The starting design was a helical minibinder of 89 residues that laid its second helix against the target, the E9imm peptide from Micromonospora. All structures, and every judgment of whether a change helped or hurt binding, came from computation rather than measurement.

Target: MRRAISVPLARSEGGLPGKLTRDEAIRLVTLIMRLGYADHAELNDWLDRLERDLDYPDISELIFAVNPELTAVEVVDRAVAYRPAELPEAAPGG

Starting design: SNPAVERVARVIRRNIEAVKRSTASPERIRFMIKRALGYIATLLQKFGLDEPELLRVLEEIYEAAERNDFERAVRLGRKLLRLVRRLGQ

Here is the predicted structure of the unmutated complex.
């Protein structure tokens, strides 16, 4: 996965190379939901960045495939809470 | 019976049906198609199924949607579905 997403975050916030904050992730998901990407390559780059920084595989499923649609906040918060190796303990068992 | 192919095919088919059934405004239908194309392109790339012919058909669907030619978009969507299913054979 070729990721070099430092452009919008490293420039605007001045200190988060390689990682989105929660608020930045929410803004990026919001842009995706509004189809704010210029083309498919940009969309994939943004989705790859989110998957890397939130440690969530297949974020596009949360954005595009969940019914009823999630808000951008719900997408990010679900992705951050995801525990792939410990899913049974981390998911609904609480 | 490739699970990745089946997932992509299912997404394509569901969106063809959603567009066909829609009574929404042209702006809303354009949005539905563009959103579906983004998701389909993402899945194709993740599964290593992003063949040039498939990507060209995605671009054709996008152009049809931009012109509100939704009948052509559906027709091209069916073409996309056939091409994707061939990859699973």
């Amino acid at each position: 996965m070729r990721r070099a997403i430092s452009v919008p975050l490293a420039r605007s916030e001045g200190g988060l190379p390689g990682k989105l904050t929660r608020d930045e992730a929410i803004r990026l998901v919001t842009l995706i939901m509004r189809l704010g990407y210029a083309d498919h390559a940009e969309l994939n780059d943004w989705l790859d960045r989110l998957e890397r920084d939130l440690d969530y595989p297949d974020i596009s499923e949360l954005i595009f495939a969940v019914n009823p649609e999630l808000t951008a906040v719900e997408v990010v918060d679900r992705a951050v809470a995801y525990r792939p190796a410990e899913l049974p303990e981390a998911a609904p068992g609480g | 019976s490739n699970p990745a192919v089946e997932r992509v095919a299912r997404v394509i088919r569901r969106n063809i049906e959603a567009v066909k059934r829609s009574t929404a405004s042209p702006e809303r239908i354009r949005f539905m198609i563009k959103r579906a194309l983004g998701y389909i392109a993402t899945l194709l790339q993740k599964f290593g199924l992003d063949e040039p012919e498939l990507l060209r058909v995605l671009e054709e669907i996008y152009e049809a949607a931009e012109r509100n030619d939704f009948e052509r978009a559906v027709r091209l969507g069916r073409k996309l579905l056939r091409l994707v299913r061939r990859l699973g054979q």

Along helix 2, binder Phe31 and Lys34 rested on target Leu35, binder Arg35 and Tyr39 met target Phe64, and binder Ala41, Thr42 and Gln45 faced the target's helical stretch from His40 to Leu47. From helix 1, binder Arg7 reached an acidic patch.

## R14E+F31R+R35K

Binder Arg14 had no steady partner, and Phe31 lay on target Leu35. Binder Arg35 hydrogen-bonded to the backbone of target Ile63 and Phe64 and paired with Glu69. Predicted binding was far weaker, with no reliable pose. Lysine probably could not reproduce arginine's hydrogen bonds, though losing the phenyl ring may also have mattered.

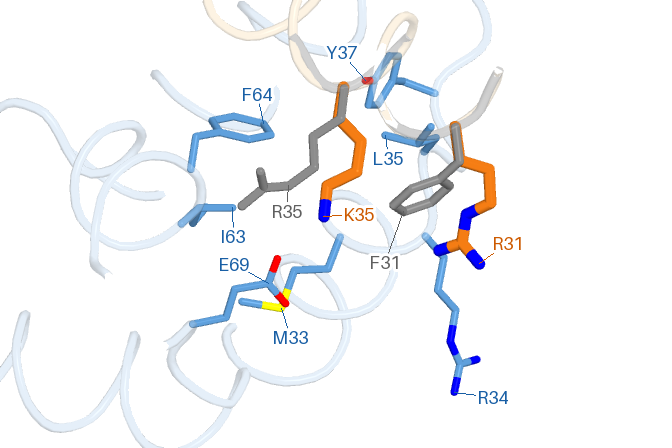
R35K+F31R laid onto the earlier pose near target Leu35, Phe64 and Glu69, with old side chains gray, new ones orange and target residues blue. In every panel, a dashed line is a polar contact in that particular model; a bond that most other predictions lack is treated as absent in the text.

## G38M+Q45H

Binder Gly38 grazed target Tyr37, His40 and Leu43, while Gln45 hydrogen-bonded to target Asn44. Predicted affinity decreased sharply, and the binder could not be placed confidently. Methionine may have needed room that this close approach lacked.

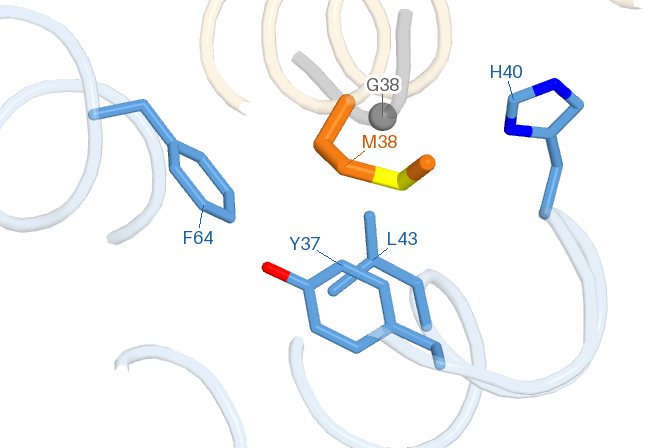
G38M beside target Tyr37, His40, Leu43 and Phe64.

## G38M+A41Q+K46Y

The same methionine came with changes at binder Ala41, which sat against target His40, and Lys46, which brushed target Glu51 and Asp58. Predicted binding was much weaker. No dependable complex emerged, plausibly because enlarging two small residues crowded target His40.

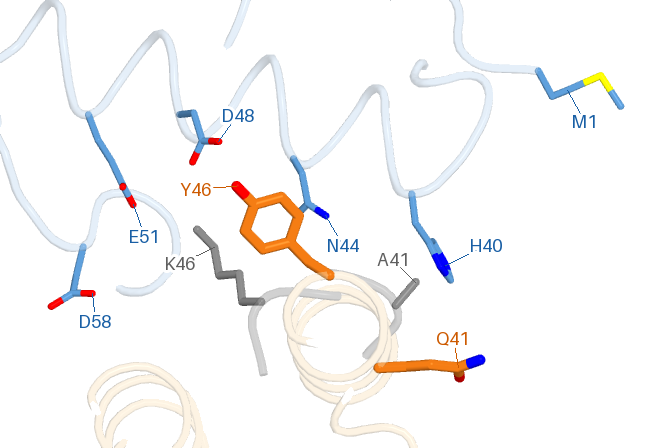
K46Y+A41Q near target His40, Glu51 and Asp58.

## F31W+Y39M

Binder Phe31 touched target Leu35, and Tyr39 covered target Ser60, Phe64 and Ala65. The pair brought a large decrease in predicted affinity and left the pose uncertain. Flexible methionine may have been a poor substitute for a flat ring, or tryptophan too bulky at 31.

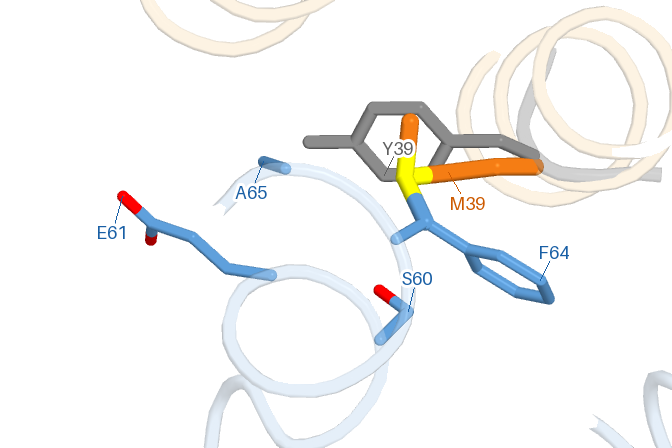
Y39M against target Ser60, Glu61, Phe64 and Ala65.

## R7I+K46S

Binder Arg7 formed salt bridges with target Asp58 and Glu61, and binder Lys46 skirted the same acidic region. Predicted binding became far weaker, without a trustworthy pose. Removing two positive charges probably cost attraction to these carboxylates.

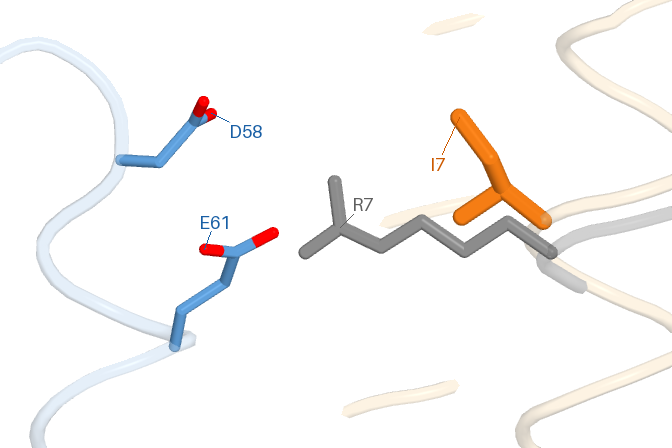
R7I opposite target Asp58 and Glu61.

## K34H+A41G+K46I

Binder Lys34 leaned on target Leu35, Ala41 met target His40, and Lys46 lay near target Glu51 and Asp58. Predicted affinity decreased greatly, and no clear binding mode remained. Glycine could have loosened the helix, while isoleucine removed a potentially useful charge.

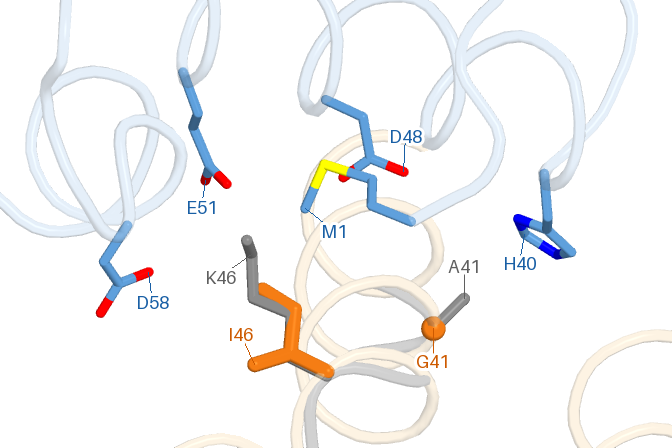
K46I+A41G laid onto the earlier pose near target His40, Glu51 and Asp58.

## R7F+F31W+L37F

Aromatic residues replaced binder Arg7, the partner of target Asp58 and Glu61; Phe31, on target Leu35; and Leu37, just reaching target His40. The result was much weaker predicted binding and an unresolved pose. Phenylalanine cannot form salt bridges, a likely cost, although the added bulk elsewhere could have contributed.

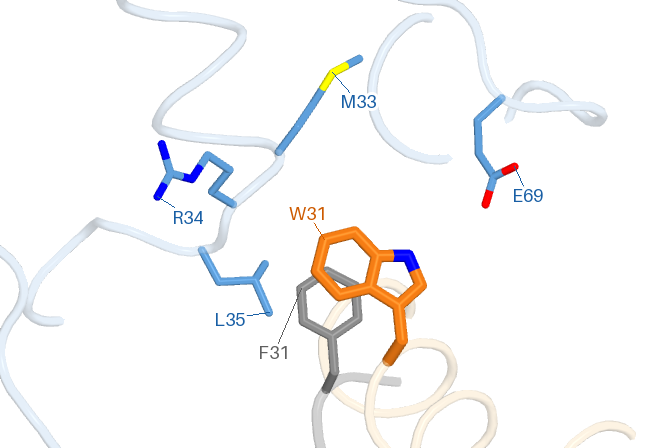
F31W near target Met33, Arg34, Leu35 and Glu69.

## Y39D+Q45L

Binder Tyr39 lay across target Ser60, Phe64 and Ala65, and Gln45 hydrogen-bonded to target Asn44. Predicted affinity decreased steeply, with no convincing placement. Aspartate presumably suited neither the nonpolar surface nor nearby target Glu61, and leucine's side chain cannot hydrogen-bond.

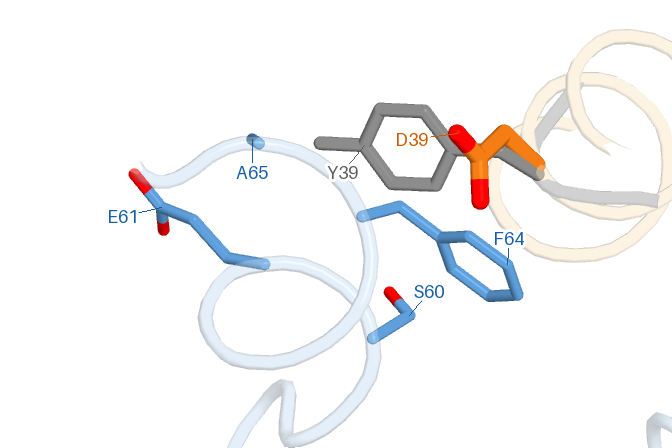
Y39D laid onto the earlier pose near target Ser60, Glu61, Phe64 and Ala65.

## Y39W+Q45R

The same binder residues, Tyr39 over target Phe64 and Gln45 at target Asn44, became tryptophan and arginine. Predicted binding was stronger, and this variant replaced the start as the working design.

Binder Trp39 rested on target Phe64 and Ala65, while Arg45 lay along target Asn44 and formed a salt bridge with target Asp48. A broader ring and a new charge pair could each have helped, but their contributions were not separated.

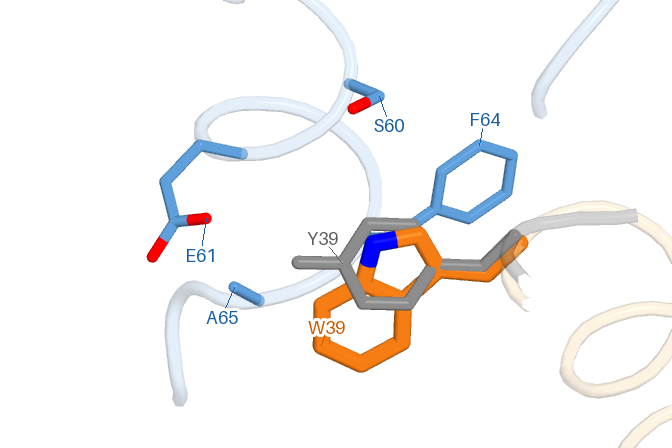
Y39W near target Ser60, Glu61, Phe64 and Ala65.

## R7A+R45P

In the working design, binder Arg7 paired with target Asp58 and Glu61, and Arg45 with target Asp48. Replacing both made predicted binding far weaker and the pose unreliable. Besides the loss of charge, proline probably disturbed helix 2.

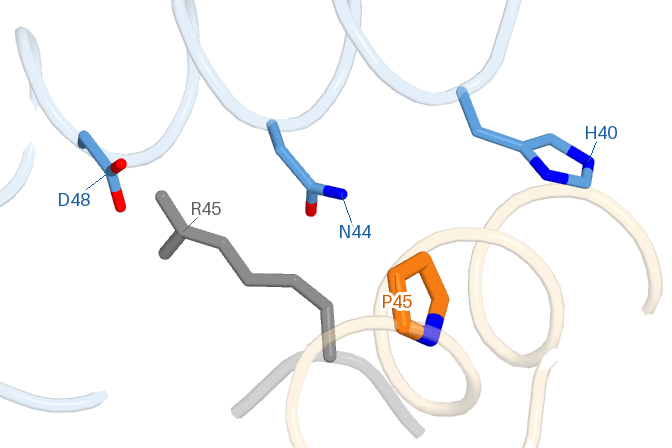
R45P near target His40, Asn44 and Asp48.

## R35N+A41Y

Binder Arg35 engaged target Ile63, Phe64 and Glu69, and Ala41 abutted target His40. There was a large decrease in predicted affinity, with no well-defined complex. Asparagine was likely too short to reach arginine's partners, and tyrosine may have overfilled alanine's space.

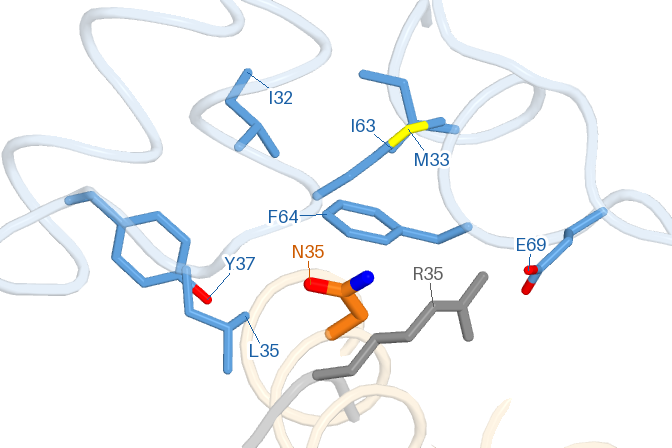
R35N near target Ile63, Phe64 and Glu69.

## F31E+G38Y+Y62D

Binder Phe31 covered target Leu35, Gly38 skimmed target Tyr37, His40 and Leu43, and Tyr62, on helix 3, grazed target Arg2. Predicted binding was much weaker, and the binder's position became uncertain. A charge against leucine and a ring in glycine's place were both plausible causes.

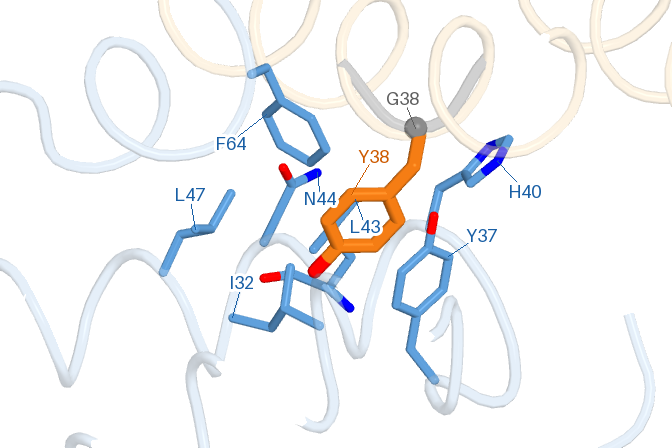
G38Y laid onto the earlier pose near target Tyr37, His40 and Leu43.

## R35M+L37Y

Binder Arg35 held the target's backbone and its Glu69, whereas Leu37 only brushed target His40. Predicted affinity decreased sharply, leaving no credible pose. Methionine keeps much of arginine's length, so the missing charged tip may have mattered, although the tyrosine confounded that reading.

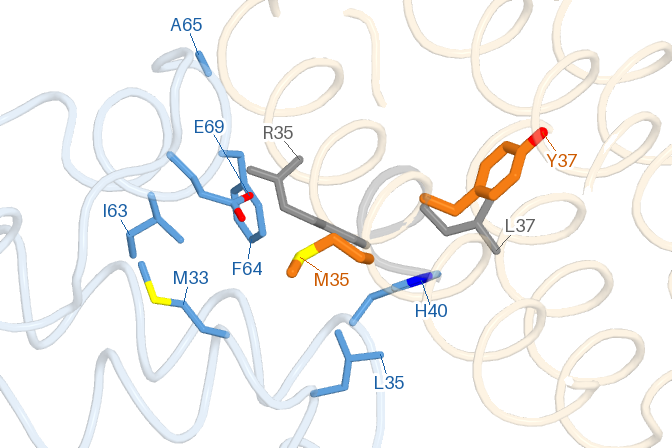
R35M+L37Y near target His40, Ile63, Phe64 and Glu69.

## K46T+L58A

Binder Lys46 now formed a salt bridge with target Glu51, and Leu58, on helix 3, lightly touched target His40. Predicted binding was far weaker, with no settled pose. Threonine removed the charge, and trimming leucine may have weakened the binder's own helix packing.

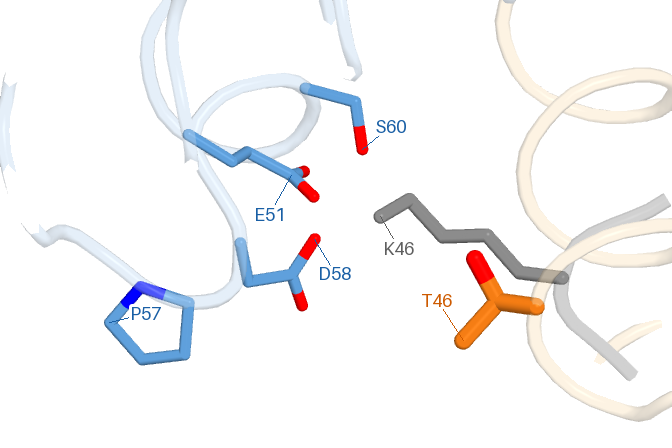
K46T near target Glu51, Pro57, Asp58 and Ser60.

## R28E+Y62F

Binder Arg28, on helix 2, had no consistent target contact, and Tyr62 scarcely reached target Arg2. Predicted affinity increased, and both changes entered the working design. Neither Glu28 nor Phe62 touched the target steadily, so the contacts did not explain the gain.

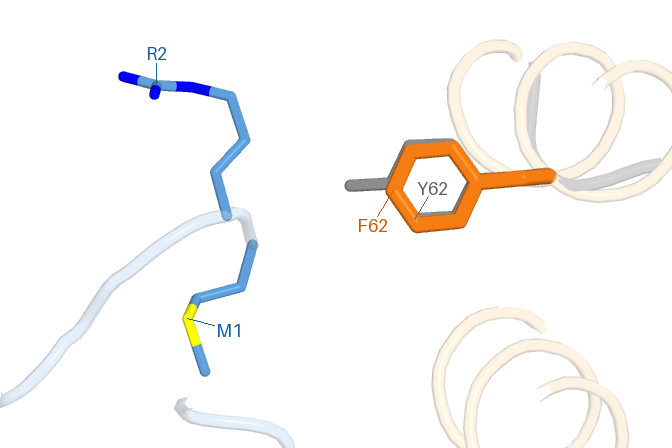
Y62F with target Met1 and Arg2.

## F31Y+L37R

Binder Phe31 sat on target Leu35, with Leu37 at the edge of target His40. Predicted binding came out much weaker.

Binder Tyr31 kept the packing and added hydrogen bonds to target Glu69 and the backbone of target Met33, while Arg37 still only grazed target His40. Farther along, binder Arg45 lost its salt bridge to target Asp48. That loss, or the cost of stripping water from the hydroxyl, may have outweighed the new bonds.

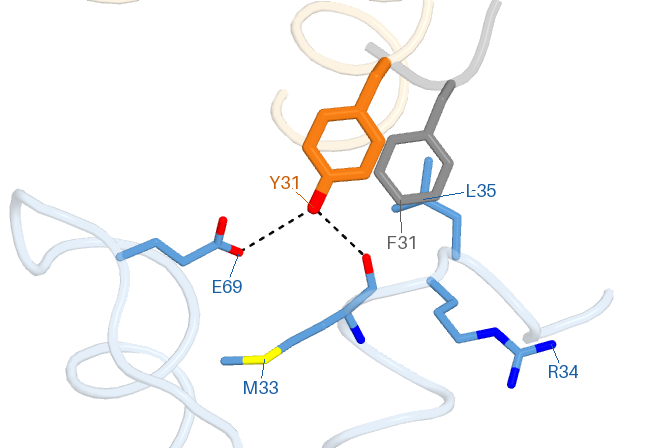
F31Y beside target Met33, Arg34, Leu35 and Glu69.

## I12V+T42I+F47Y

Binder Thr42 hydrogen-bonded to target Asn44 and touched target Leu47; binder Ile12 and Phe47 had no steady target partners. Predicted affinity increased, and all three changes were kept.

Binder Ile42 gave up the hydrogen bond and nestled among target Leu43, Leu47, Ser60 and Phe64, while binder Val12 and Tyr47 stayed off the interface. Binder Trp39 gained contact with target Ser60 and Glu61, Lys46 switched from target Glu51 to Glu61, and Arg35 lost its hydrogen bond to the backbone of target Phe64. Better filling of a largely hydrophobic patch was a likely explanation, though T42I was never tested alone.

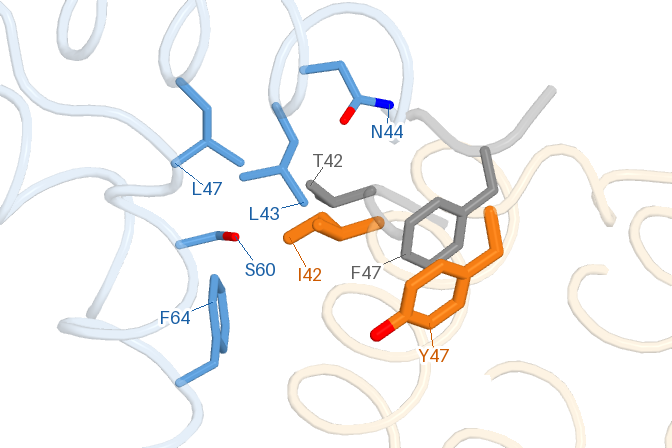
T42I+F47Y with target Leu43, Asn44, Leu47, Ser60 and Phe64.

## R7V+L37Y+G38Q

Binder Arg7 paired with target Glu61, while binder Leu37 and Gly38 both lightly touched target His40. Predicted affinity decreased greatly, and the complex could not be modelled confidently. A lost salt bridge and crowding at 38 were again plausible reasons.

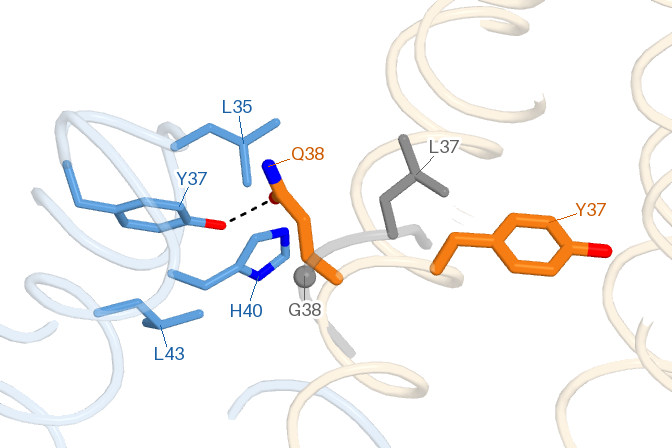
G38Q+L37Y near target Leu35, Tyr37, His40 and Leu43.

## The final design and what the target favored

The best design carried I12V+R28E+Y39W+T42I+Q45R+F47Y+Y62F. Its predicted binding was far stronger than that of the start, and its interface was modelled with confidence.

Final design: SNPAVERVARVVRRNIEAVKRSTASPEEIRFMIKRALGWIAILLRKYGLDEPELLRVLEEIFEAAERNDFERAVRLGRKLLRLVRRLGQ

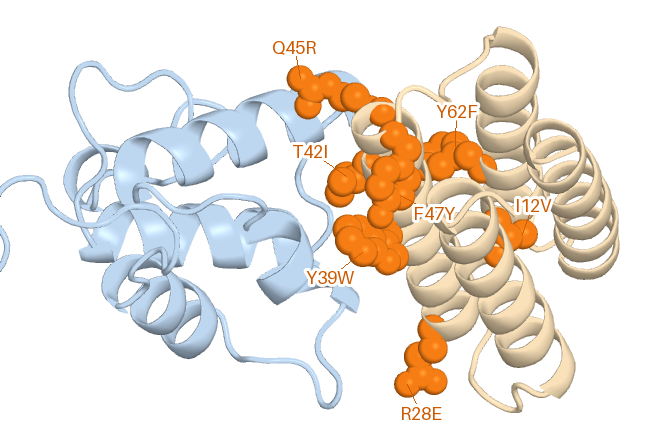
The final complex, with the target pale blue, the binder pale orange and side chains that differ from the start as orange spheres.

The predictions favored a helix with a hydrophobic center flanked by positive charges. At the center, a large aromatic at binder position 39 and a nonpolar branched residue at 42 covered the surface around target Phe64, while phenylalanine at 31 lay on target Arg34 and Leu35. Around them, binder Arg35 engaged target Glu69 and the backbone of target Ile63, Arg45 met target Asn44 and Asp48, Lys46 paired with target Asp58 and Glu61, and Arg7 also reached target Glu61. Near target His40, the predictions favored keeping binder Gly38 and Ala41 small.

They disfavored variants that removed those positive charges, enlarged 38 or 41, replaced binder Phe31, dropped the ring at 39 or put proline in helix 2. Every variant combined several changes, so each preference for a single position remains an inference.